User: The target is ribosomal silencing factor RsfS from Verrucomicrobiota, possibly one domain of it.
Target sequence: MEPEELAKSCAQFASDKKAEGIVVLDMREISTFTDFFVICSGTSEPHLKAIAGEIESRLRVDHGVRPAAVDGFPASQWIVLDYMQVIVHVFHQERRDFYSLEDLWSDAPRLPLAL
Starting antibody, heavy chain (HC) and light chain (LC), each numbered sequentially: VH: EVQLVESGGGLVQPGGSLRLSCAASGFTIDRQLIHWVRQAPGKGLEWVAGILAKLSKKYYADSVKGRFTISADTSKNTAYLQMNSLRAEDTAVYYCARGSILPPEFLAYWGQGTLVTVSS VL: DIQMTQSPSSLSASVGDRVTITCRASQDSYGNLAWYQQKPGKAPKLLISWVSKLESGVPSRFSGSGSGTDFTLTISSLQPEDFATYYCQQEDIYVFTFGQGTKVEIK
Structures and outcomes here are computed by a prediction model, not measured, and may not reflect real binding. Take HC Leu52Gly (CDR-H2) + LC Gly31Asp (CDR-L1) + LC Asp92Val + LC Tyr94Leu (both CDR-L3). Does this combination render the binder less effective at binding the target?

Reply: Yes, much less effective, by prediction. In the parent sequence, HC Leu52 packs against target Leu104, LC Asp92 forms a salt bridge with target Arg95, and the LC Tyr94 side chain hydrogen-bonds to the backbone of target Tyr99 and packs on that residue. LC Gly31 only grazes target Phe73. With all four mutations, the model no longer settles on a binding pose, so there are no new contacts to compare. Losing the negative charge opposite Arg95 probably hurts, but the four effects can't be separated. The parent sequence stays.

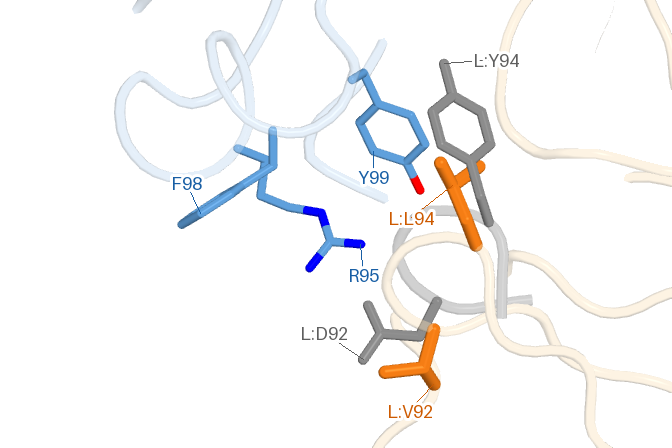
LC Asp92Val and Tyr94Leu near target Arg95, Phe98 and Tyr99, with the old side chains gray, the new ones orange and the target's residues blue. Throughout, dashed lines are the polar contacts of just the one model drawn; the text counts only contacts that most of the models share.

User: Next, HC Leu55Phe in CDR-H2 + HC Leu102Gly in CDR-H3. Is the pair expected to be affinity-enhancing or affinity-reducing?

Reply: Expected to be strongly reducing. HC Leu55 packs on target Asp103 and Leu104, while HC Leu102 packs on target Phe37 and Ile87. The variant again has no reliable predicted pose. Glycine has no side chain to fill the space leucine occupied, and phenylalanine may be too bulky for the spot at 55; which matters more is unresolved. The parent sequence is unchanged.

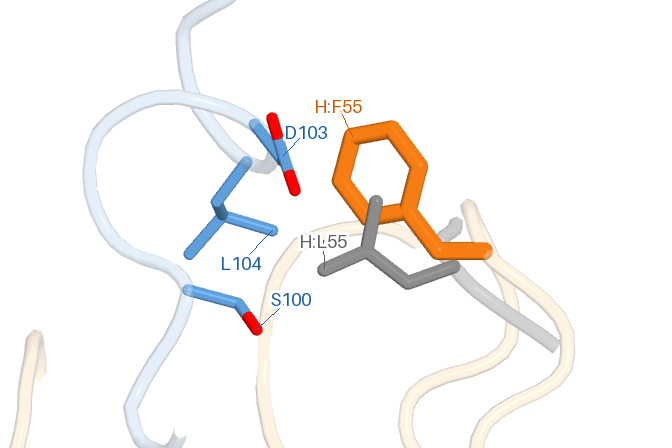
HC Leu55Phe near target Ser100, Asp103 and Leu104.

User: Consider HC Arg31Leu (CDR-H1) + HC Leu52Phe (CDR-H2) + LC Gly31Asp (CDR-L1) + LC Trp50Ser (CDR-L2). Will this design let the binder engage the target more strongly?

Reply: No, far less strongly, according to the model. HC Arg31 does several jobs in the parent sequence: its side chain hydrogen-bonds to the backbone of target Leu104, packs on Leu104 and Trp105, and pairs with the negative charge of target Asp107. LC Trp50 lies over target Asp71, Gly72 and Ser76. The mutated design has no dependable pose. Leucine cannot make a salt bridge and serine is much smaller than tryptophan, which likely contributes, though the mutations are not tested singly. The parent sequence stays.

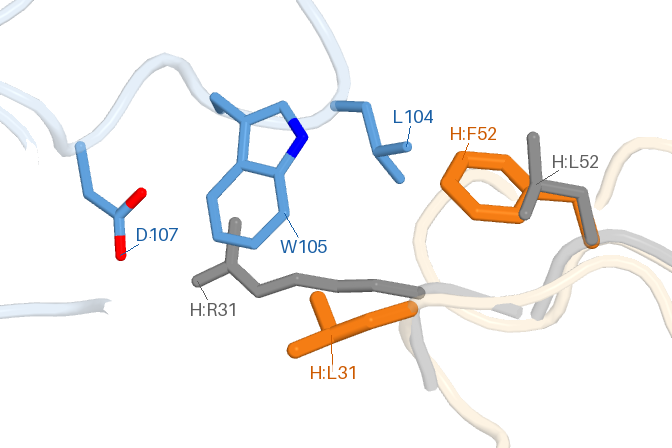
HC Arg31Leu and Leu52Phe near target Leu104, Trp105 and Asp107.

User: What about LC Asn32Phe in CDR-L1 + LC Ile93Phe in CDR-L3? Would this variant be a stronger or a weaker candidate for binding the target?

Reply: Stronger, it seems, on the model's ranking. LC Asn32 hydrogen-bonds to target Tyr99; Phe32 gives that up and packs on target Trp78 and Arg95. LC Ile93 packs on target Arg95, Phe98 and Tyr99, with a backbone hydrogen bond to Tyr99; Phe93 packs on Glu94, Arg95 and Phe98 instead. Nearby, HC Tyr59 now packs on target Phe98, and the HC Lys57 side chain bonds to the backbone of Phe98 rather than to Ser100. The likely gain is aromatic surface against a partly aromatic patch. Both mutations carry forward, making this the new parent sequence.

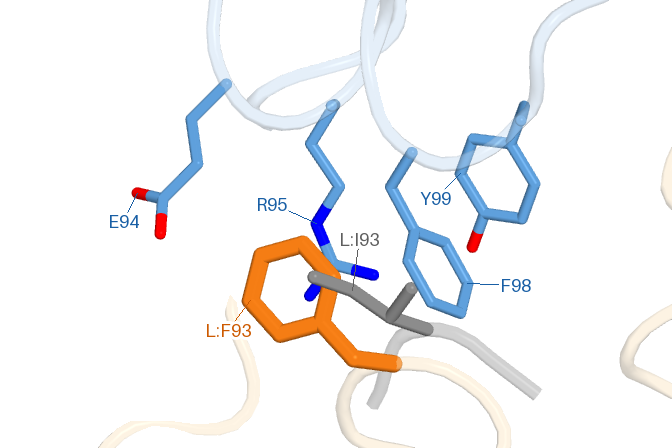
LC Ile93Phe near target Glu94, Arg95, Phe98 and Tyr99.

User: Now three in CDR-H3: HC Leu102Ser + HC Pro103Leu + HC Glu105Pro. Do they make this binder a better binder?

Reply: No, it's predicted to be no different. HC Leu102 packs on target Phe37, Ile87 and His89, whereas Ser102 makes only light contact in that area. HC Pro103 packs on target Trp78, which Leu103 just brushes. Glu105 loses its hydrogen bond to target Tyr99 on becoming proline. LC Trp50 gains packing on Trp78, which may offset part of the loss. The mutations are not carried forward.

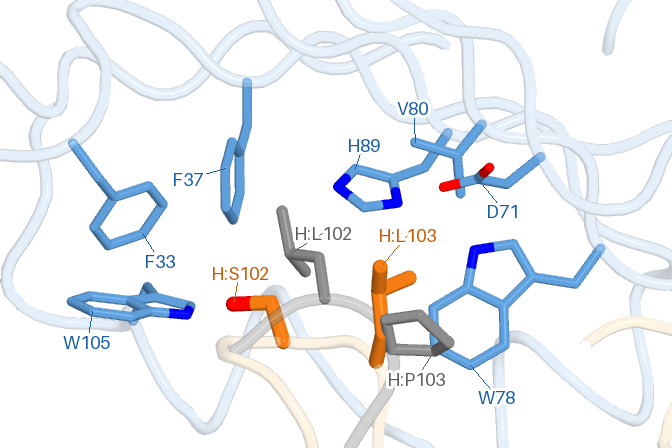
HC Leu102Ser and Pro103Leu near target Phe33, Phe37, Asp71, Trp78, Val80, His89 and Trp105.

User: Should I prioritize HC Tyr59Arg (CDR-H2) + LC Phe32Glu (CDR-L1) when choosing which binders to make?

Reply: No, deprioritize it; predicted binding falls. HC Tyr59 packs on target Phe98, and arginine there makes only slight contact. LC Glu32 gains a salt bridge with target Arg95 but loses Phe32's packing on Trp78 and Arg95. The new charge pair apparently doesn't repay the lost aromatic contact, although the HC change may share the blame. The parent sequence stays.

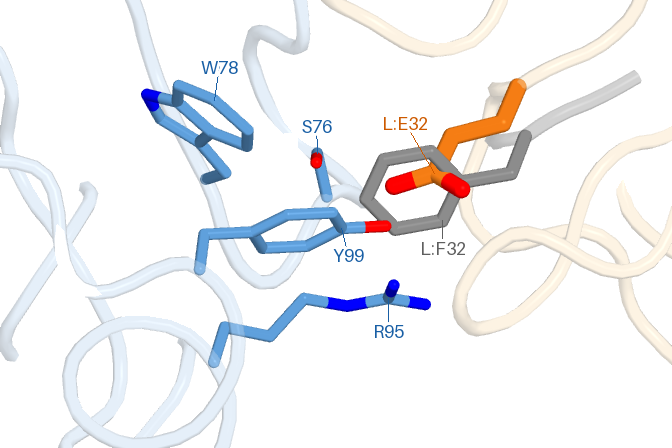
LC Phe32Glu near target Ser76, Trp78, Arg95 and Tyr99.

User: Does HC Arg31Lys (CDR-H1) + HC Leu102His (CDR-H3) + LC Phe93Gln (CDR-L3) render the binder less effective at binding the target?

Reply: Yes, far less effective in the prediction. HC Lys31 keeps the salt bridge with target Asp107 and the packing on Leu104 and Trp105, but not the hydrogen bond to the Leu104 backbone. HC His102 packs on target Phe33 and Ile87, giving up Phe37 and His89. LC Gln93 retains only Phe98 of the three residues Phe93 covers, and HC Tyr59 loses its packing on Phe98. Replacing an aromatic ring with a polar chain is a plausible part of the cost. The parent sequence is unchanged.

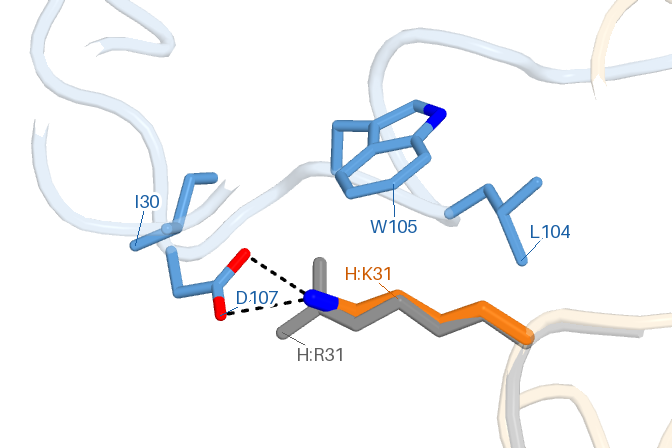
HC Arg31Lys near target Ile30, Leu104, Trp105 and Asp107.

User: Try HC Pro103Leu + HC Pro104Ser + HC Glu105Pro, all in CDR-H3, with LC Tyr30His in CDR-L1. Is that expected to be affinity-enhancing or affinity-reducing?

Reply: Expected to be enhancing. HC Leu103 now packs on target Leu101 and Leu104, where Pro103 packed on Trp78. Ser104 loses its proline's Trp78 contact, but Pro105 takes up packing there, replacing Glu105's hydrogen bond to Tyr99. LC Tyr30 packs on target Gln77; His30 does too, and adds a hydrogen bond to Glu45 and a backbone-to-backbone one with Gln77. Greasy contact in the heavy chain and polar contact in the light chain may both help, but neither is isolated. All four mutations join the parent sequence.

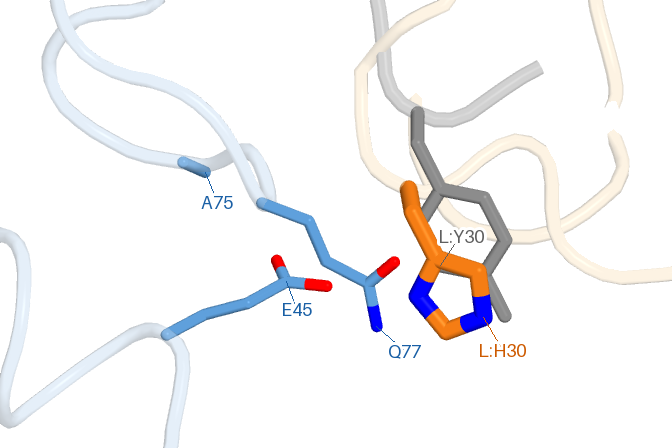
LC Tyr30His near target Glu45, Ala75 and Gln77.

User: With that parent, will HC Arg31His (CDR-H1) + LC Lys53Arg (CDR-L2) let the binder engage the target more strongly?

Reply: No, less strongly, by prediction. LC Arg53 keeps the salt bridge with target Asp71 and also packs on it. HC His31 keeps the hydrogen bond to the Leu104 backbone and the packing on Leu104 and Trp105, but loses the salt bridge with Asp107. Histidine is often uncharged near neutral pH, so weaker charge pairing is the likelier reason. The parent sequence stays.

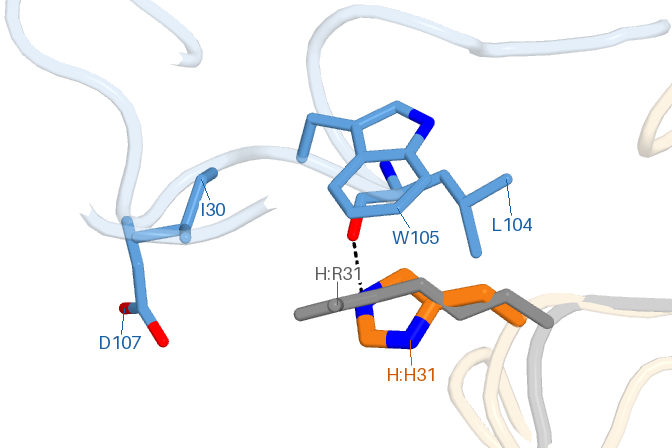
HC Arg31His near target Ile30, Leu104, Trp105 and Asp107.

User: HC Leu52Val (CDR-H2) + HC Leu103Arg (CDR-H3) + LC Phe32Tyr (CDR-L1): would this variant be a stronger or a weaker candidate for binding the target?

Reply: Weaker, it seems, in the model. HC Arg103 swings the contact from target Leu101 and Leu104 to Asp71, Val80 and Asp82, with salt bridges to both aspartates. HC Val52 merely touches Leu104, on which Leu52 packs. LC Tyr32 gains a hydrogen bond to Arg95 but drops Trp78. The new charge pairs perhaps fail to make up for lost nonpolar packing. None of the three is kept.

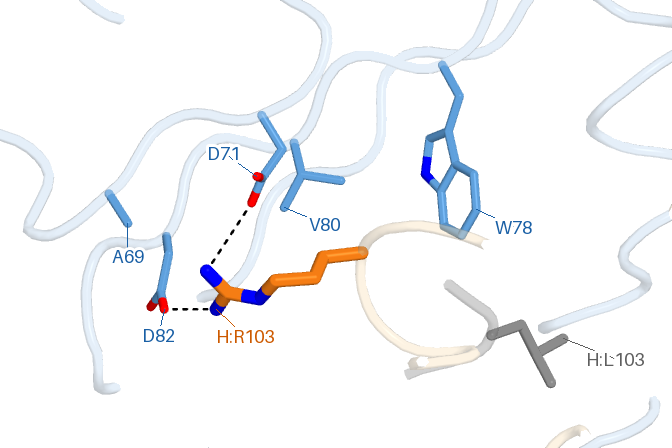
HC Leu103Arg near target Ala69, Asp71, Trp78, Val80 and Asp82, with the old binder laid onto the new pose.

User: Does HC Ile101Val + HC Leu102Ser (both CDR-H3) + LC Tyr94Gly (CDR-L3) make this binder a better binder?

Reply: Yes, it does, by prediction. Yet the listed contacts shrink: HC Ile101 and Leu102 both pack on target Phe33, while Val101 has no steady contact and Ser102 just skims Leu104. LC Tyr94 packs on target Phe98 and Tyr99; Gly94 hardly meets Phe98. The contacts don't explain the gain. They suggest only that these side chains are dispensable in this context. All three mutations carry forward into the new parent sequence.

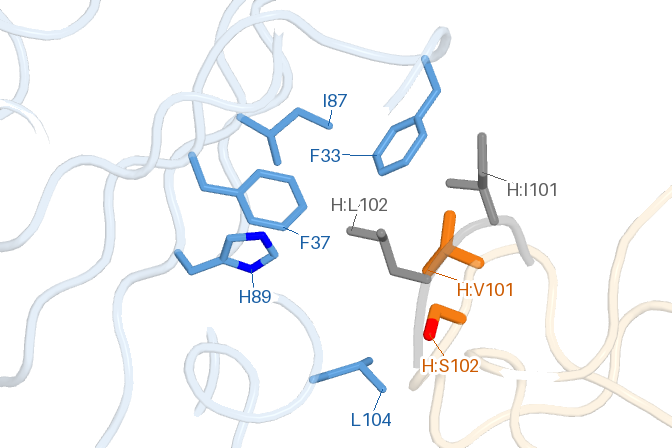
HC Ile101Val and Leu102Ser near target Phe33, Phe37, Ile87, His89 and Leu104.

User: Should I prioritize HC Arg31Asn (CDR-H1) + HC Ser102Ile (CDR-H3) + LC Ser29Leu (CDR-L1) + LC Glu91Asp (CDR-L3) when choosing which binders to make?

Reply: No, deprioritize it; predicted binding falls. HC Asn31 still packs on target Leu104 and Trp105 but loses the backbone hydrogen bond and the salt bridge with Asp107. HC Ile102 gains packing on Phe33 and Trp105. LC Asp91 preserves Glu91's salt bridge with Arg95 and hydrogen bond to Tyr99, and LC Leu29 loses a faint contact with Arg95. Asparagine's lack of charge is the most visible deficit, though not a proven cause. The parent sequence stays.

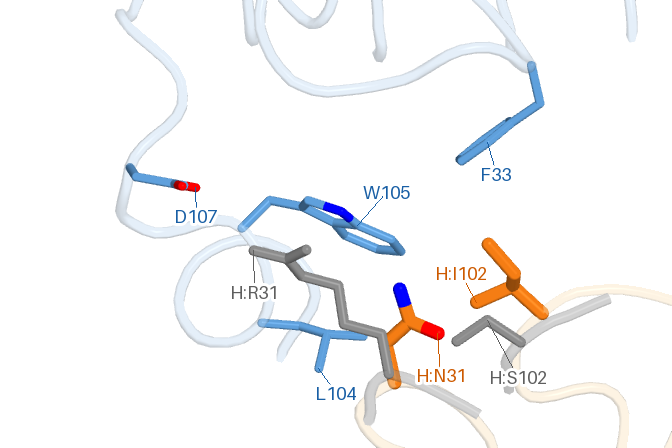
HC Arg31Asn and Ser102Ile near target Phe33, Leu104, Trp105 and Asp107.

User: And HC Arg31Ser (CDR-H1) + HC Leu52Asn + HC Lys57Gly (both CDR-H2) + LC Asp92Glu (CDR-L3): does it render the binder less effective at binding the target?

Reply: Yes, much less effective, the model predicts. HC Ser31 keeps only slight contact with target Leu104 and Trp105, and Asn52 only grazes Leu104. Gly57 loses Lys57's hydrogen bonds to Ser100 and the Phe98 backbone. LC Glu92, like Asp92, is only marginally in contact with Arg95. HC Lys54 gains a hydrogen bond to the Leu104 backbone, evidently too little to compensate for three shortened or more polar side chains. The parent sequence is unchanged.

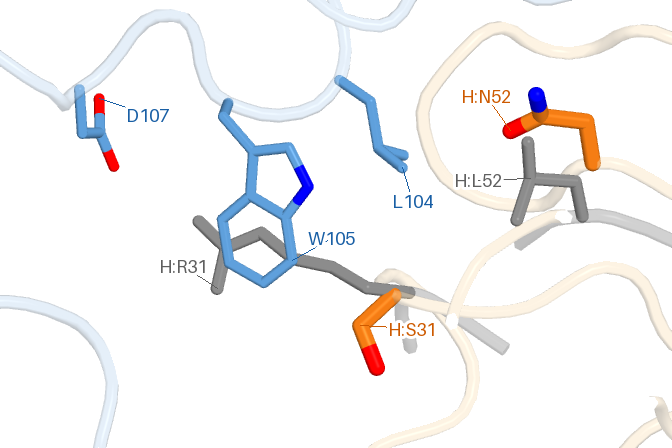
HC Arg31Ser and Leu52Asn near target Leu104, Trp105 and Asp107.

User: Take four in the light chain: LC His30Ser (CDR-L1) + LC Trp50Phe + LC Lys53Gln (both CDR-L2) + LC Phe93Val (CDR-L3). Is this expected to be affinity-enhancing or affinity-reducing?

Reply: Expected to be strongly reducing. Ser30 keeps the backbone bond and packing with target Gln77 but loses the hydrogen bond to Glu45. Phe50 still covers Asp71, Gly72 and Ser76, but not Trp78. Gln53 swaps the salt bridge with Asp71 for a hydrogen bond to the Gly72 backbone, and Val93 keeps only Phe98. Smaller side chains and a lost positive charge plausibly add up, with no single culprit identifiable. The parent sequence stays.

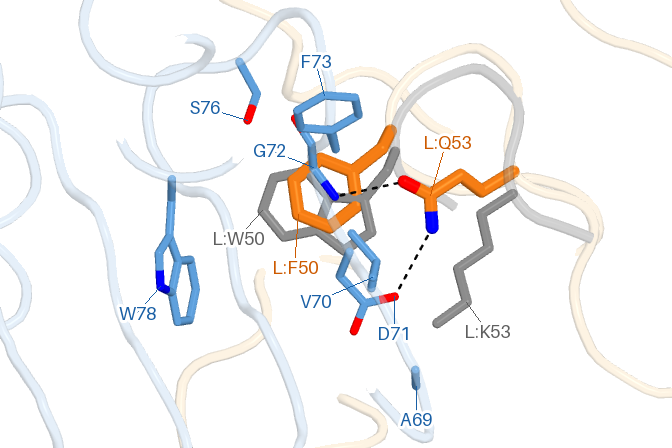
LC Trp50Phe and Lys53Gln near target Ala69, Val70, Asp71, Gly72, Phe73, Ser76 and Trp78.

User: Will HC Leu55Ala + HC Tyr59Gln (both CDR-H2) + LC Phe32Trp (CDR-L1) let the binder engage the target more strongly?

Reply: No, far less strongly, by prediction. HC Ala55 loses Leu55's packing on target Asp103 and Leu104, and Gln59 barely reaches Phe98, on which Tyr59 packs. LC Trp32 keeps Phe32's partners, Trp78, Arg95 and Tyr99. The trimmed heavy-chain contacts are therefore the likelier source of the loss, though the larger ring at LC 32 isn't cleared. The parent sequence stays.

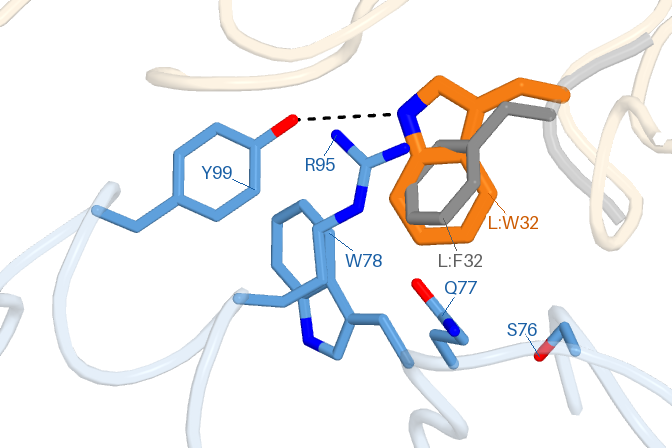
LC Phe32Trp near target Ser76, Gln77, Trp78, Arg95 and Tyr99.

User: Which design is best overall, then?

Reply: The parent sequence that includes HC Ile101Val + HC Leu102Ser + LC Tyr94Gly, on top of the earlier gains. It is predicted to be far better than the starting antibody, with a confident modelled interface.
Best design, HC and LC: VH: EVQLVESGGGLVQPGGSLRLSCAASGFTIDRQLIHWVRQAPGKGLEWVAGILAKLSKKYYADSVKGRFTISADTSKNTAYLQMNSLRAEDTAVYYCARGSVSLSPFLAYWGQGTLVTVSS VL: DIQMTQSPSSLSASVGDRVTITCRASQDSHGFLAWYQQKPGKAPKLLISWVSKLESGVPSRFSGSGSGTDFTLTISSLQPEDFATYYCQQEDFGVFTFGQGTKVEIK

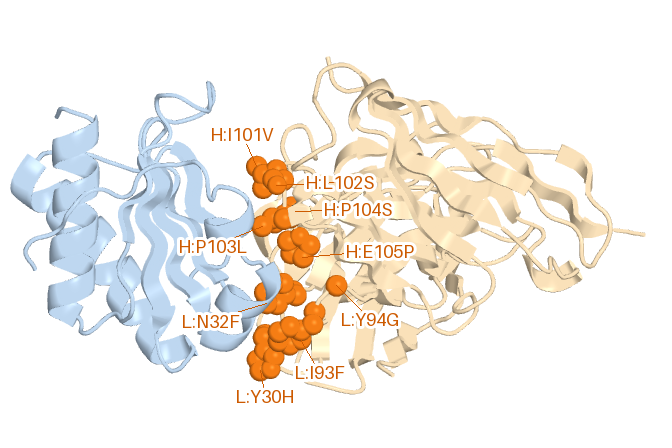
The whole final complex, with the target pale blue, the binder pale orange and the side chains that differ from the start shown as orange spheres.

User: What does this target want from a binder?

Reply: The predictions favor two anchoring regions. On the heavy chain, keep Arg31: it bonds to the Leu104 backbone and pairs with Asp107, and every design replacing it ranks lower, even with lysine. Keep leucine at 52 and 55 to pack around target Leu104; larger, smaller or polar substitutes there all appear in losing designs. Tyr59 on Phe98 and Lys57 near Ser100 also look worth keeping.

On the light chain, favor phenylalanine at 32 and 93, facing Trp78, Arg95 and Phe98. Keep Trp50, and a positive charge at 53 opposite Asp71. His30 adds polar contacts with Glu45 and Gln77, and Glu91 pairs with Arg95.

CDR-H3 is more forgiving: serine is tolerated at 102, and leucine at 103 suits the Leu101 and Leu104 surface better than arginine seems to. Avoid trading nonpolar packing for a new charge pair, or trimming several anchors at once. Because mutations were always tested together, these are leanings for each position, not isolated effects.